The target was a thiol:disulfide interchange protein from Planctomycetota: MLRFAALMIFAFLDGSSSTAPAVTSSKEQPLPYEVAYKKAQDEKKPLVVLVGADWCAACKSMKSNTIVPMSQSGQLKEVIYTQVDKDAQPELASQVMQGNTLPQIVVFCQDDKGWKRFSLTGMQTERRVKELIGKAIEILPKRR

The starting binder was a 112-residue nanobody: EVQLVESGGGLVQAGGSLRLSCVASGIDINGNRLAWYRQPPGNERDWVATILGPLISYADSVKGRFTVSRDNAKNTLYLQMNSLEPEDTATYYCWDKTNKIWGQGTLVTVSS

Predicted complex (target, then binder):
Amino acid sequence: MLRFAALMIFAFLDGSSSTAPAVTSSKEQPLPYEVAYKKAQDEKKPLVVLVGADWCAACKSMKSNTIVPMSQSGQLKEVIYTQVDKDAQPELASQVMQGNTLPQIVVFCQDDKGWKRFSLTGMQTERRVKELIGKAIEILPKRR
Amino acid sequence: EVQLVESGGGLVQAGGSLRLSCVASGIDINGNRLAWYRQPPGNERDWVATILGPLISYADSVKGRFTVSRDNAKNTLYLQMNSLEPEDTATYYCWDKTNKIWGQGTLVTVSS
Repeated sequence: MLRFAALMIFAFLDGSSSTAPAVTSSKEQPLPYEVAYKKAQDEKKPLVVLVGADWCAACKSMKSNTIVPMSQSGQLKEVIYTQVDKDAQPELASQVMQGNTLPQIVVFCQDDKGWKRFSLTGMQTERRVKELIGKAIEILPKRR
Repeated sequence: EVQLVESGGGLVQAGGSLRLSCVASGIDINGNRLAWYRQPPGNERDWVATILGPLISYADSVKGRFTVSRDNAKNTLYLQMNSLEPEDTATYYCWDKTNKIWGQGTLVTVSS
């Protein structure tokens, strides 16, 4: 009765390899614009909006080479970050954007007169984005 | 006791301009999801514009002619209406979606 030696093959059935990918994808999505602006308002933080499109290679490069490193280094802790897709949300994108160049990064910040806008167009470095955020933070009255 | 009070309505000739005001109390107008609606005589309320924080969305029928603005010092939302047409005749309402409060409305009449 040698057929039961095949039970040794089930040692590969441990489930530890199947748990990682789905969790990582779900946790990394940016807030929708409507949620993000309310959070930025409530927390008195700048609202950072990246406008892009799925077909835009420079937009993908900005996410991977600028936004992700800034997030990992803690440079986005004092802002609320969101993304707007020009094709999925064309009216919202057109209000965030000035001109048609992608990507655009726009920082909205609230002072006592309302929302103020700061922006950069095209591919941008961490240093340039950090400077943009810094300008926005400077106008926050009584901000800590 | 959130309250919204519209003003600035009146009679204007076609092609003319009006600016409506919505003065808020009990809320901060920057923080709330606010909208302008209008109700033509004998009809249902139609959406005009929605305020989404720093952004504003307009109905196609008013885009390019109407502009929303704010004055936080006065806690006031404005609707600047240019190139008015008789079809713009309506009672105009300010609406706070967050608290589900309407203003009293202000009548705009556009004559030919």

The site combined helical target residues, including Tyr33, Glu34, Tyr37, Lys38, Glu91 and Gln95, with the strand residues Phe108 and Trp115. The nanobody's CDR2 loop rested Pro54 and Leu55 on its hydrophobic part, while binder Arg33 and Lys63 formed salt bridges with target Glu34 and Glu91. Numbering runs sequentially along each chain, with no antibody scheme.

Every structure and binding outcome here was computed, not measured. Each mutant was built on and compared with the reference, the best design up to that point.

The first mutation was Ile56Thr in CDR2, where the isoleucine's backbone had hydrogen-bonded to target Gln95. Owing to this change, the predicted complex weakened, and the starting design remained the reference. The mutant could not be placed reliably. Threonine offers the same backbone groups, so that contact did not explain the result.

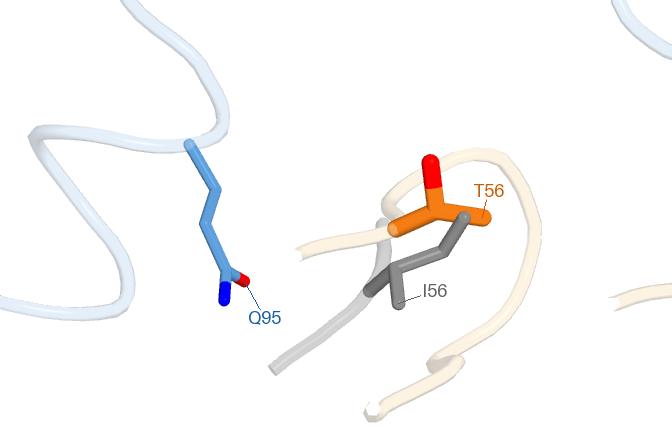
Ile56Thr beside target Gln95, with the old side chain in gray, the new one in orange and the target in blue. Here and below, any dashes link polar atoms that lie close in one sampled model; the discussion ignores those that don't recur across predictions.

Arg33Gly/Ile51Phe/Gly53Asn/Pro54Gly changed the CDR1 partner of target Glu34, two residues grazing target Tyr37, and the proline lying against target Tyr33, Phe108 and Trp115. This mutant's predicted binding was diminished. No dependable pose emerged, perhaps because the glycines removed contact surface and loosened both loops.

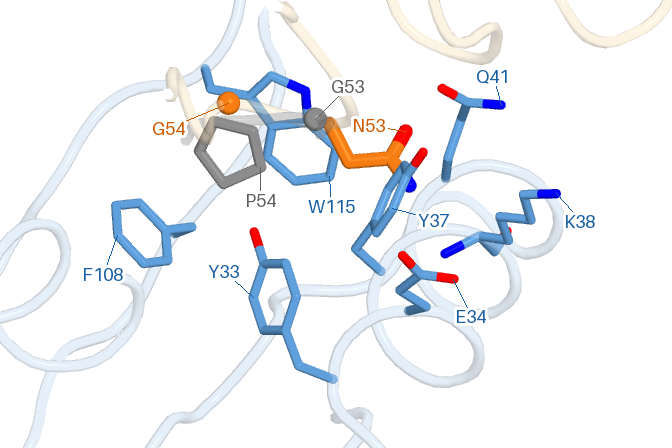
Gly53Asn/Pro54Gly laid onto the reference pose, near target Tyr33, Tyr37, Phe108 and Trp115.

Thr98Asp altered a CDR3 residue that had no lasting contact with the target. Computationally, this binder bound more favorably than the reference and took its place. Asp98 lay against target Lys38 and formed a salt bridge, the likely source of the gain. Binder Arg33 also settled against target Tyr37 and Lys38, and binder Asn30 gained a backbone hydrogen bond to that tyrosine.

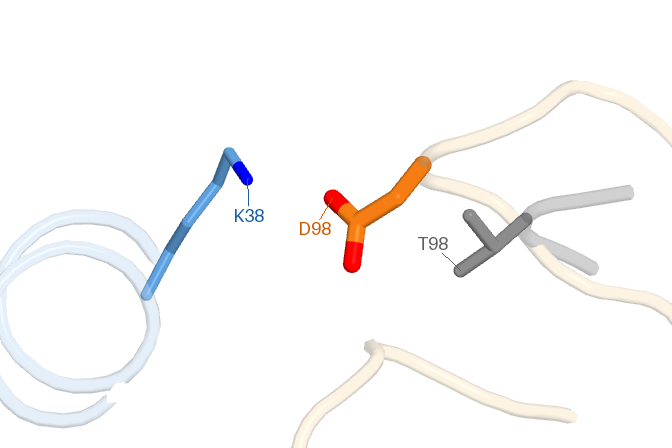
Thr98Asp beside target Lys38.

Asn30Trp/Arg33Tyr/Leu55Gln/Ser57Arg replaced those two CDR1 residues, a serine near target Glu91, and the leucine nestled among target Tyr33, Leu92, Gln95, Val96 and Phe108. With these mutations, the complex was predicted to form far less readily. Its geometry was uncertain. A polar glutamine in a largely hydrophobic patch was one plausible cost, and the added bulk elsewhere was another.

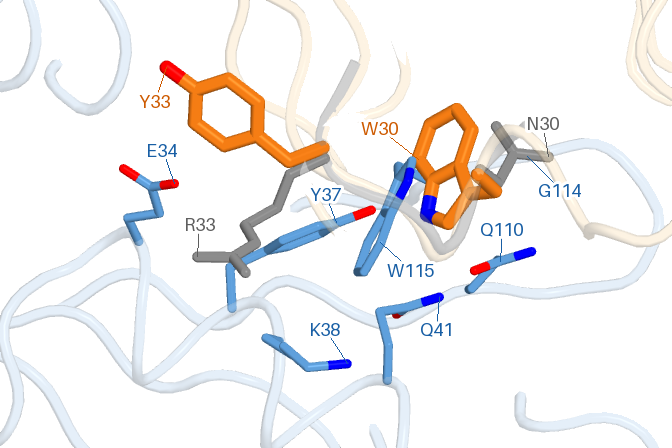
Asn30Trp/Arg33Tyr laid onto the reference pose, near target Glu34, Tyr37, Lys38 and Trp115.

Asn30Asp/Asn32Leu/Arg33Tyr changed three CDR1 residues bordering target Tyr37, including the arginine paired with target Glu34. Owing to this set, the modelled complex weakened greatly. The binder found no clear position. Removing a positive charge while adding a negative one may have suited this arrangement of the loop poorly.

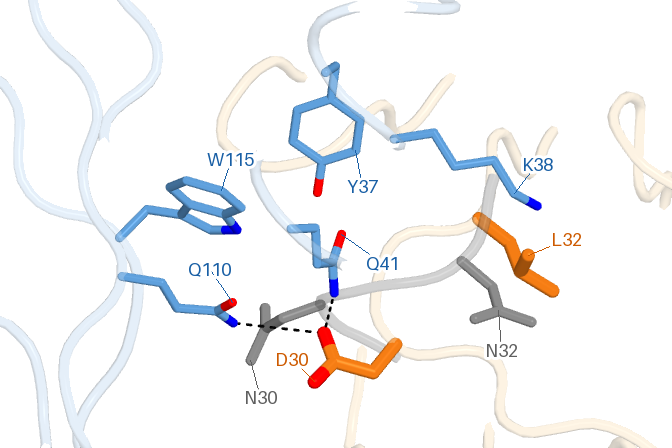
Asn30Asp/Asn32Leu near target Tyr37, Lys38, Gln41, Gln110 and Trp115.

Arg33Asn/Leu52Ile/Pro54Phe/Ser57Asn combined another replacement of that arginine with three CDR2 changes. Leu52 had lain along target Tyr33, Glu34 and Tyr37, Pro54 had met target Phe108 and Trp115, and Ser57 had made only glancing contacts. The mutant's predicted binding was sharply diminished. No trustworthy pose remained, possibly because the reshaped CDR2 no longer fitted the aromatic surface.

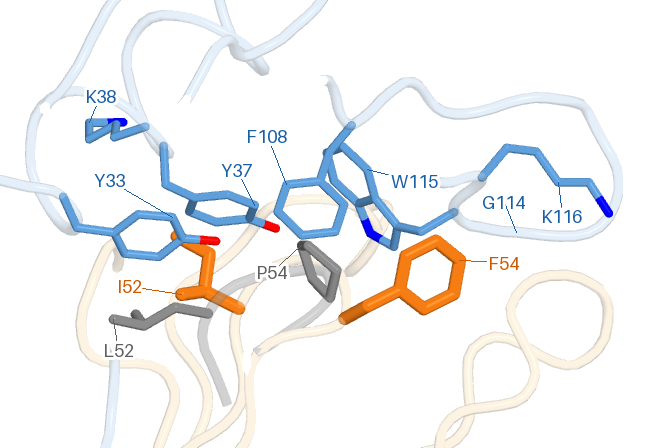
Leu52Ile/Pro54Phe laid onto the reference pose, near target Tyr33, Tyr37, Phe108 and Trp115.

Asn30Ser/Gly53Val/Pro54Met replaced the same proline and two residues whose backbones hydrogen-bonded to target Tyr37. Computationally, this binder bound much less favorably than the reference. Its placement was unresolved. Glycine allows unusual backbone angles and proline restricts them, so losing the pair may have distorted the CDR2 turn.

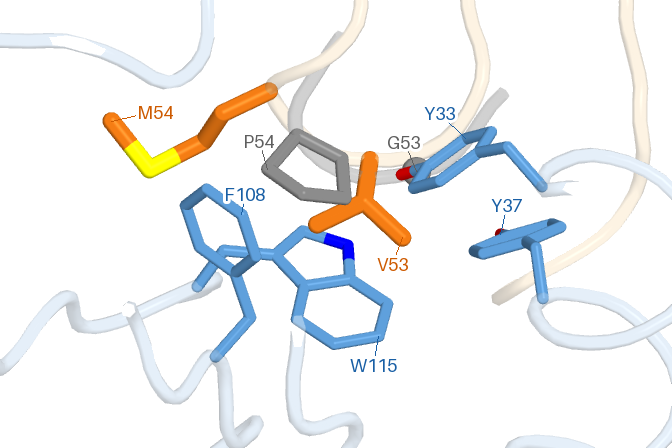
Gly53Val/Pro54Met laid onto the reference pose, near target Tyr33, Tyr37, Phe108 and Trp115.

Tyr58His changed a CDR2 residue whose backbone hydrogen-bonded to target Glu91. Upon this mutation, the complex was expected to form less readily. His58 held no stable contact, the backbones of binder Asn30 and Gly31 let go of target Tyr37, and binder Arg33 came off target Lys38. Those distant losses suggested a change in how the whole nanobody sat.

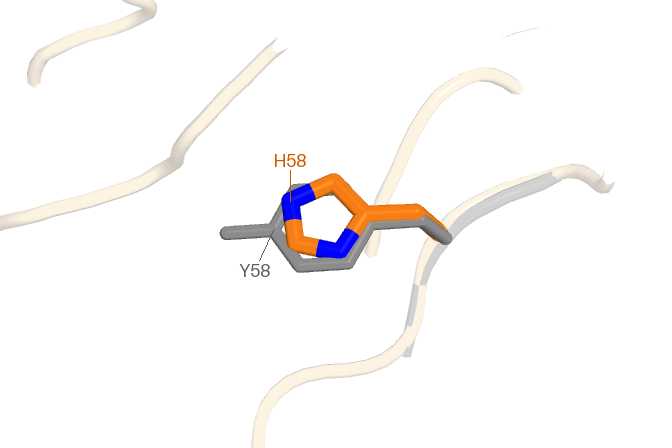
Tyr58His, with the old binder laid onto the new pose and no target residue near enough to draw.

Asn30Leu/Arg33Tyr/Leu52Asn/Gly53Val altered four residues touching target Tyr37, with Leu52 also making a backbone hydrogen bond to target Tyr33. Owing to these mutations, the predicted complex became much weaker. It had no well-defined pose, probably because both loops were disturbed where they met the same helix.

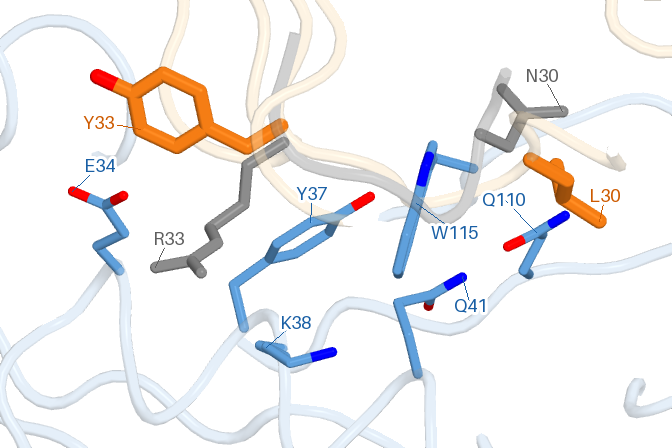
Asn30Leu/Arg33Tyr laid onto the reference pose, near target Glu34, Tyr37, Lys38 and Gln41.

Next came Gly31Phe/Pro54Val/Ser57Gln/Lys97Arg. Alongside the proline and serine tried earlier, it changed a glycine hydrogen-bonded to target Tyr37 and a CDR3 lysine paired with target Glu34. Predicted binding was greatly diminished in this mutant. No reliable contacts could be read, although losing the proline's fit against target Phe108 and Trp115 was again a possible cause.

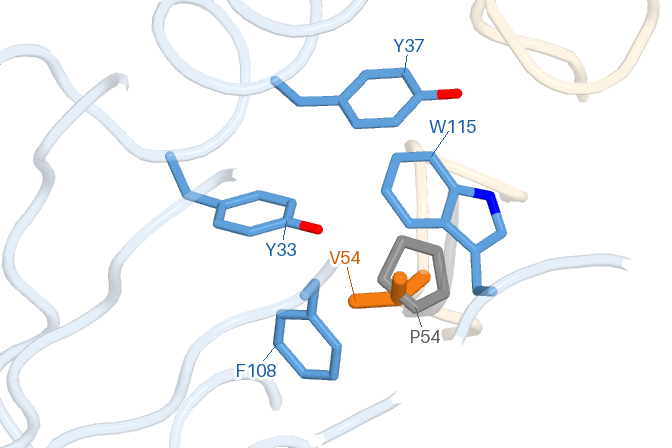
Pro54Val laid onto the reference pose, near target Tyr33, Tyr37, Phe108 and Trp115.

Asn30Asp/Arg33Ser/Ile56Thr/Asp98Ser changed residues that had engaged target Tyr37, Glu34, Gln95 and Lys38, respectively. In the computation, this binder bound far less favorably than the reference. It lacked a convincing pose. Giving up the salt bridges to target Glu34 and Lys38 together may have left that helix poorly anchored.

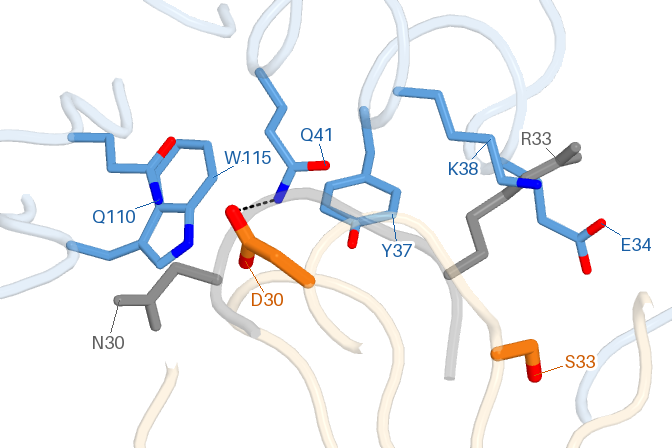
Asn30Asp/Arg33Ser near target Glu34, Tyr37, Lys38 and Gln41.

Gly31Tyr/Leu52Ala/Ile56Thr replaced residues whose backbones hydrogen-bonded to target Tyr37, Tyr33 and Gln95, respectively. Upon these mutations, the complex was predicted to form more readily, and the mutant became the reference.

Binder Tyr31 kept its backbone bond, spread across target Lys38, Gln41 and Asp42, and hydrogen-bonded to the aspartate. Ala52 kept its own backbone bond and still touched target Tyr37, while Thr56 only brushed target Gln95. Binder Asp28 gained a hydrogen bond to target Gln41, though binder Asn30 and Gly53 lost theirs to target Tyr37. The tyrosine's added surface was a plausible benefit, but it was not tested alone. Ile56Thr, unfavorable by itself earlier, was carried forward with the set.

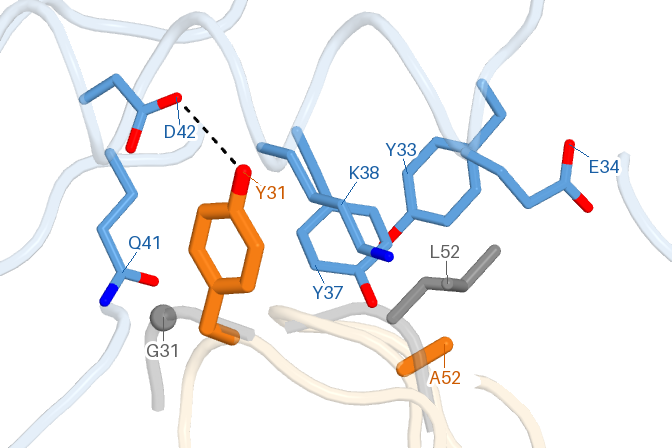
Gly31Tyr/Leu52Ala near target Tyr33, Tyr37, Lys38, Gln41 and Asp42.

Tyr58His was tried on this reference too, where the tyrosine had no persistent target contact. Owing to the mutation, the modelled complex weakened markedly. His58 likewise found no partner. Binder Asn30 gained hydrogen bonds to target Gln41 and Gln110, but binder Asp28 and Ala52 lost theirs to target Gln41 and Tyr33. The cost appeared indirect, since contacts at position 58 did not explain it.

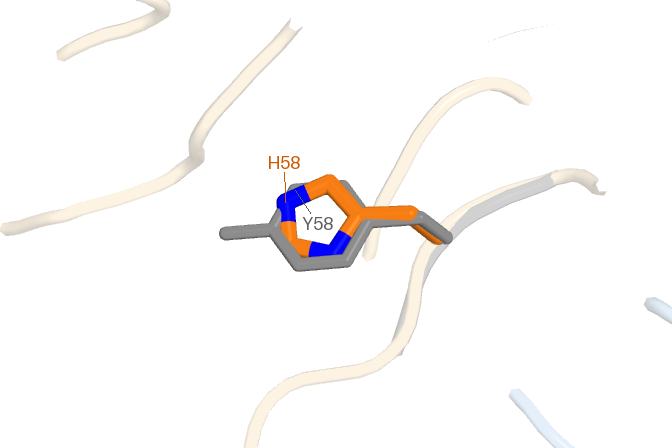
Tyr58His, with the old binder laid onto the new pose and no target residue within drawing range.

Asn30Leu altered a CDR1 residue that now only skimmed target Tyr37, Gln41, Gln110 and Trp115. The mutant's predicted binding was severely diminished. It could not be positioned with confidence. Leucine is similar in size to asparagine but its side chain cannot hydrogen-bond, which may have mattered beside two glutamines, although such light contacts hardly accounted for so large a loss.

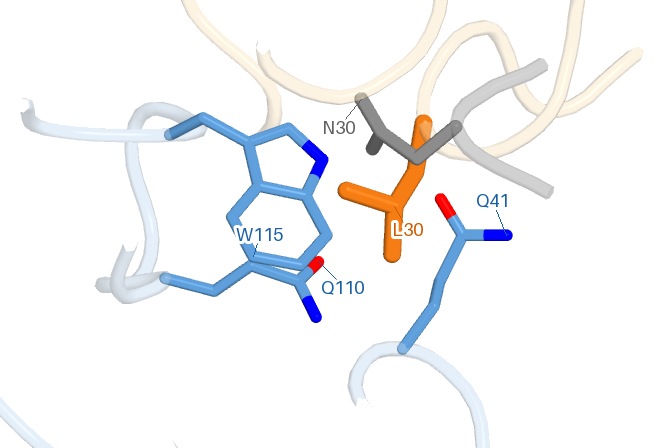
Asn30Leu near target Gln41, Gln110 and Trp115.

Tyr31Gly/Ala52Leu/Thr56Ile/Asp98Ser restored three starting residues, at positions touching target Asp42, Tyr33 and Gln95, and replaced the partner of target Lys38. Computationally, this binder bound much less favorably than the reference. Gly31, Leu52 and Ile56 all made backbone hydrogen bonds, and binder Lys63 regained its salt bridge to target Glu91, but Ser98 held nothing steadily. Losing the tyrosine's packing and the aspartate's charge probably outweighed the gains.

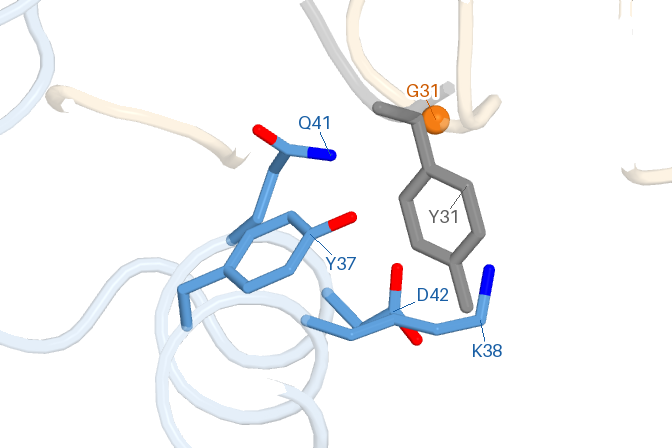
Tyr31Gly near target Tyr37, Lys38, Gln41 and Asp42.

Asn32Ser/Arg33Ser/Ser57Leu/Tyr58His changed a pair in each of CDR1 and CDR2. Asn32 had grazed target Tyr37, Arg33 now sat near the like-charged target Lys38, Ser57 rested on target Gln95, and Tyr58 had no regular partner. Upon these mutations, the complex was predicted to form far more readily, and this mutant became the reference.

The pose shifted. Ser32 made a backbone hydrogen bond to target Gln41, and Ser33 hydrogen-bonded to target Lys38. Leu57 lay against target Glu34 and Leu92, while His58 bonded to target Glu91 through both backbone and side chain. Binder Asn30 engaged target Gln110, and binder Tyr31 gave up its hold on target Tyr37 and Lys38. Relief of charge repulsion and new packing may both have helped. The shift probably also gave His58 the partner it had lacked as a single mutation, but no one change could claim the credit.

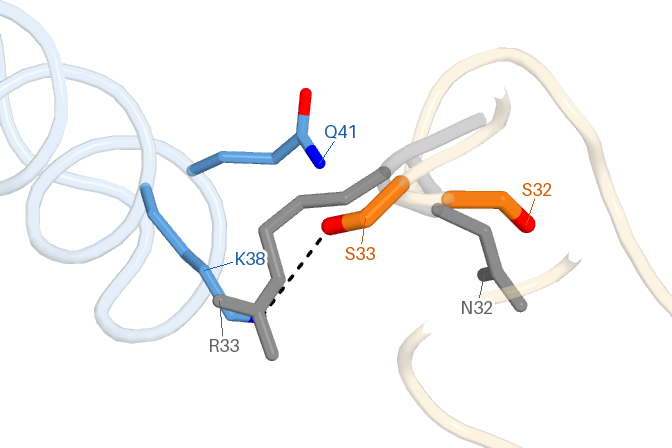
Asn32Ser/Arg33Ser near target Lys38 and Gln41, with the old binder laid onto the new pose.

Tyr31Gly/Ala52Tyr/Thr56Ile/Leu57Ser followed. Tyr31 had reached target Gln41, Gln110 and Asp111, Ala52 sat against target Tyr37, Thr56 now hydrogen-bonded to target Gln95, and Leu57 touched target Glu34 and Leu92. Owing to these changes, the predicted complex weakened drastically. No credible pose was found. The set stripped away useful side chains, and a tyrosine at 52 may also have crowded the helix.

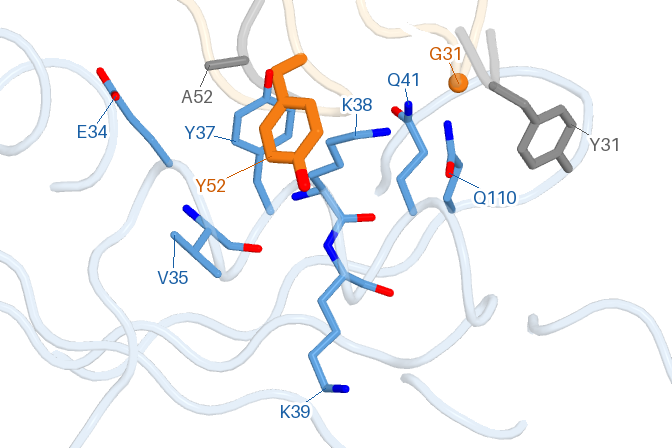
Tyr31Gly/Ala52Tyr laid onto the reference pose, near target Glu34, Tyr37, Lys38, Gln41 and Gln110.

Ala52Ser added a hydroxyl to the residue that touched target Tyr37 and made a backbone hydrogen bond to target Tyr33. This mutant's predicted binding was strongly diminished, so the reference stayed. Its position on the target was uncertain. A likely reason was the cost of burying a polar group where alanine, and earlier leucine, had offered a nonpolar surface.

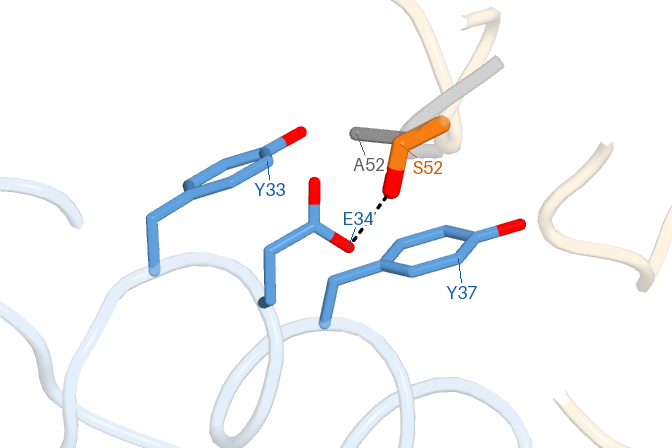
Ala52Ser near target Tyr33, Glu34 and Tyr37.

The best design overall carried Gly31Tyr/Asn32Ser/Arg33Ser/Leu52Ala/Ile56Thr/Ser57Leu/Tyr58His/Thr98Asp. It had a confidently modelled interface and was predicted to bind far better than the start. Its sequence was: EVQLVESGGGLVQAGGSLRLSCVASGIDINYSSLAWYRQPPGNERDWVATIAGPLTLHADSVKGRFTVSRDNAKNTLYLQMNSLEPEDTATYYCWDKDNKIWGQGTLVTVSS

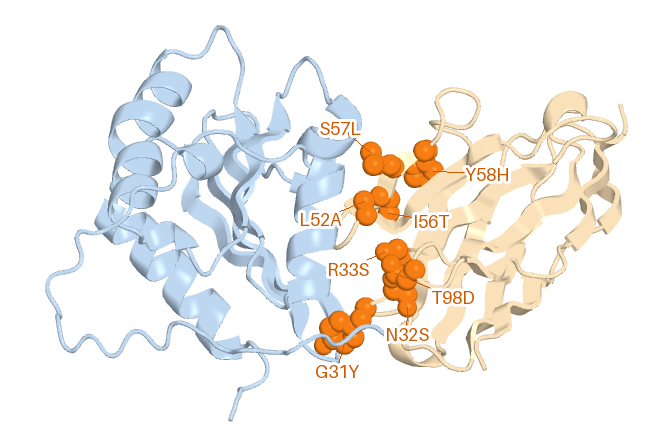
The whole final complex, with the target in pale blue, the binder in pale orange and side chains that differ from the start as orange spheres.

Against this target, the predictions favored a nonpolar CDR2 center. Binder Ala52 met target Tyr37, Pro54 met target Leu47, Phe108 and Trp115, Leu55 met target Tyr33, Leu92 and Val96, and Leu57 extended the packing to target Glu34 and Leu92. Every mutant that replaced Pro54 or Leu55 fared worse, although neither was changed alone.

Around that center, they favored matched polar groups. In CDR1, Asn30 and the aromatic Tyr31 reached target Gln110 and Asp111, while small serines at 32 and 33 met target Gln41 and Lys38. An acidic residue at binder position 98, facing that lysine, was the only gain isolated by a single mutation. On the other flank, binder Thr56 hydrogen-bonded to target Gln95, and binder His58 and Lys63 engaged target Glu91. Framework Asn72 also bonded to the backbone of target Lys113.

The predictions argued against leucine at binder position 30 and serine at 52 and, on weaker evidence from combined mutations, against tyrosine at 33 or disturbing Gly53 and Pro54. Thr56 and His58 were unfavorable alone and entered the best design only alongside other mutations, so their predicted value depended on the surrounding sequence and pose.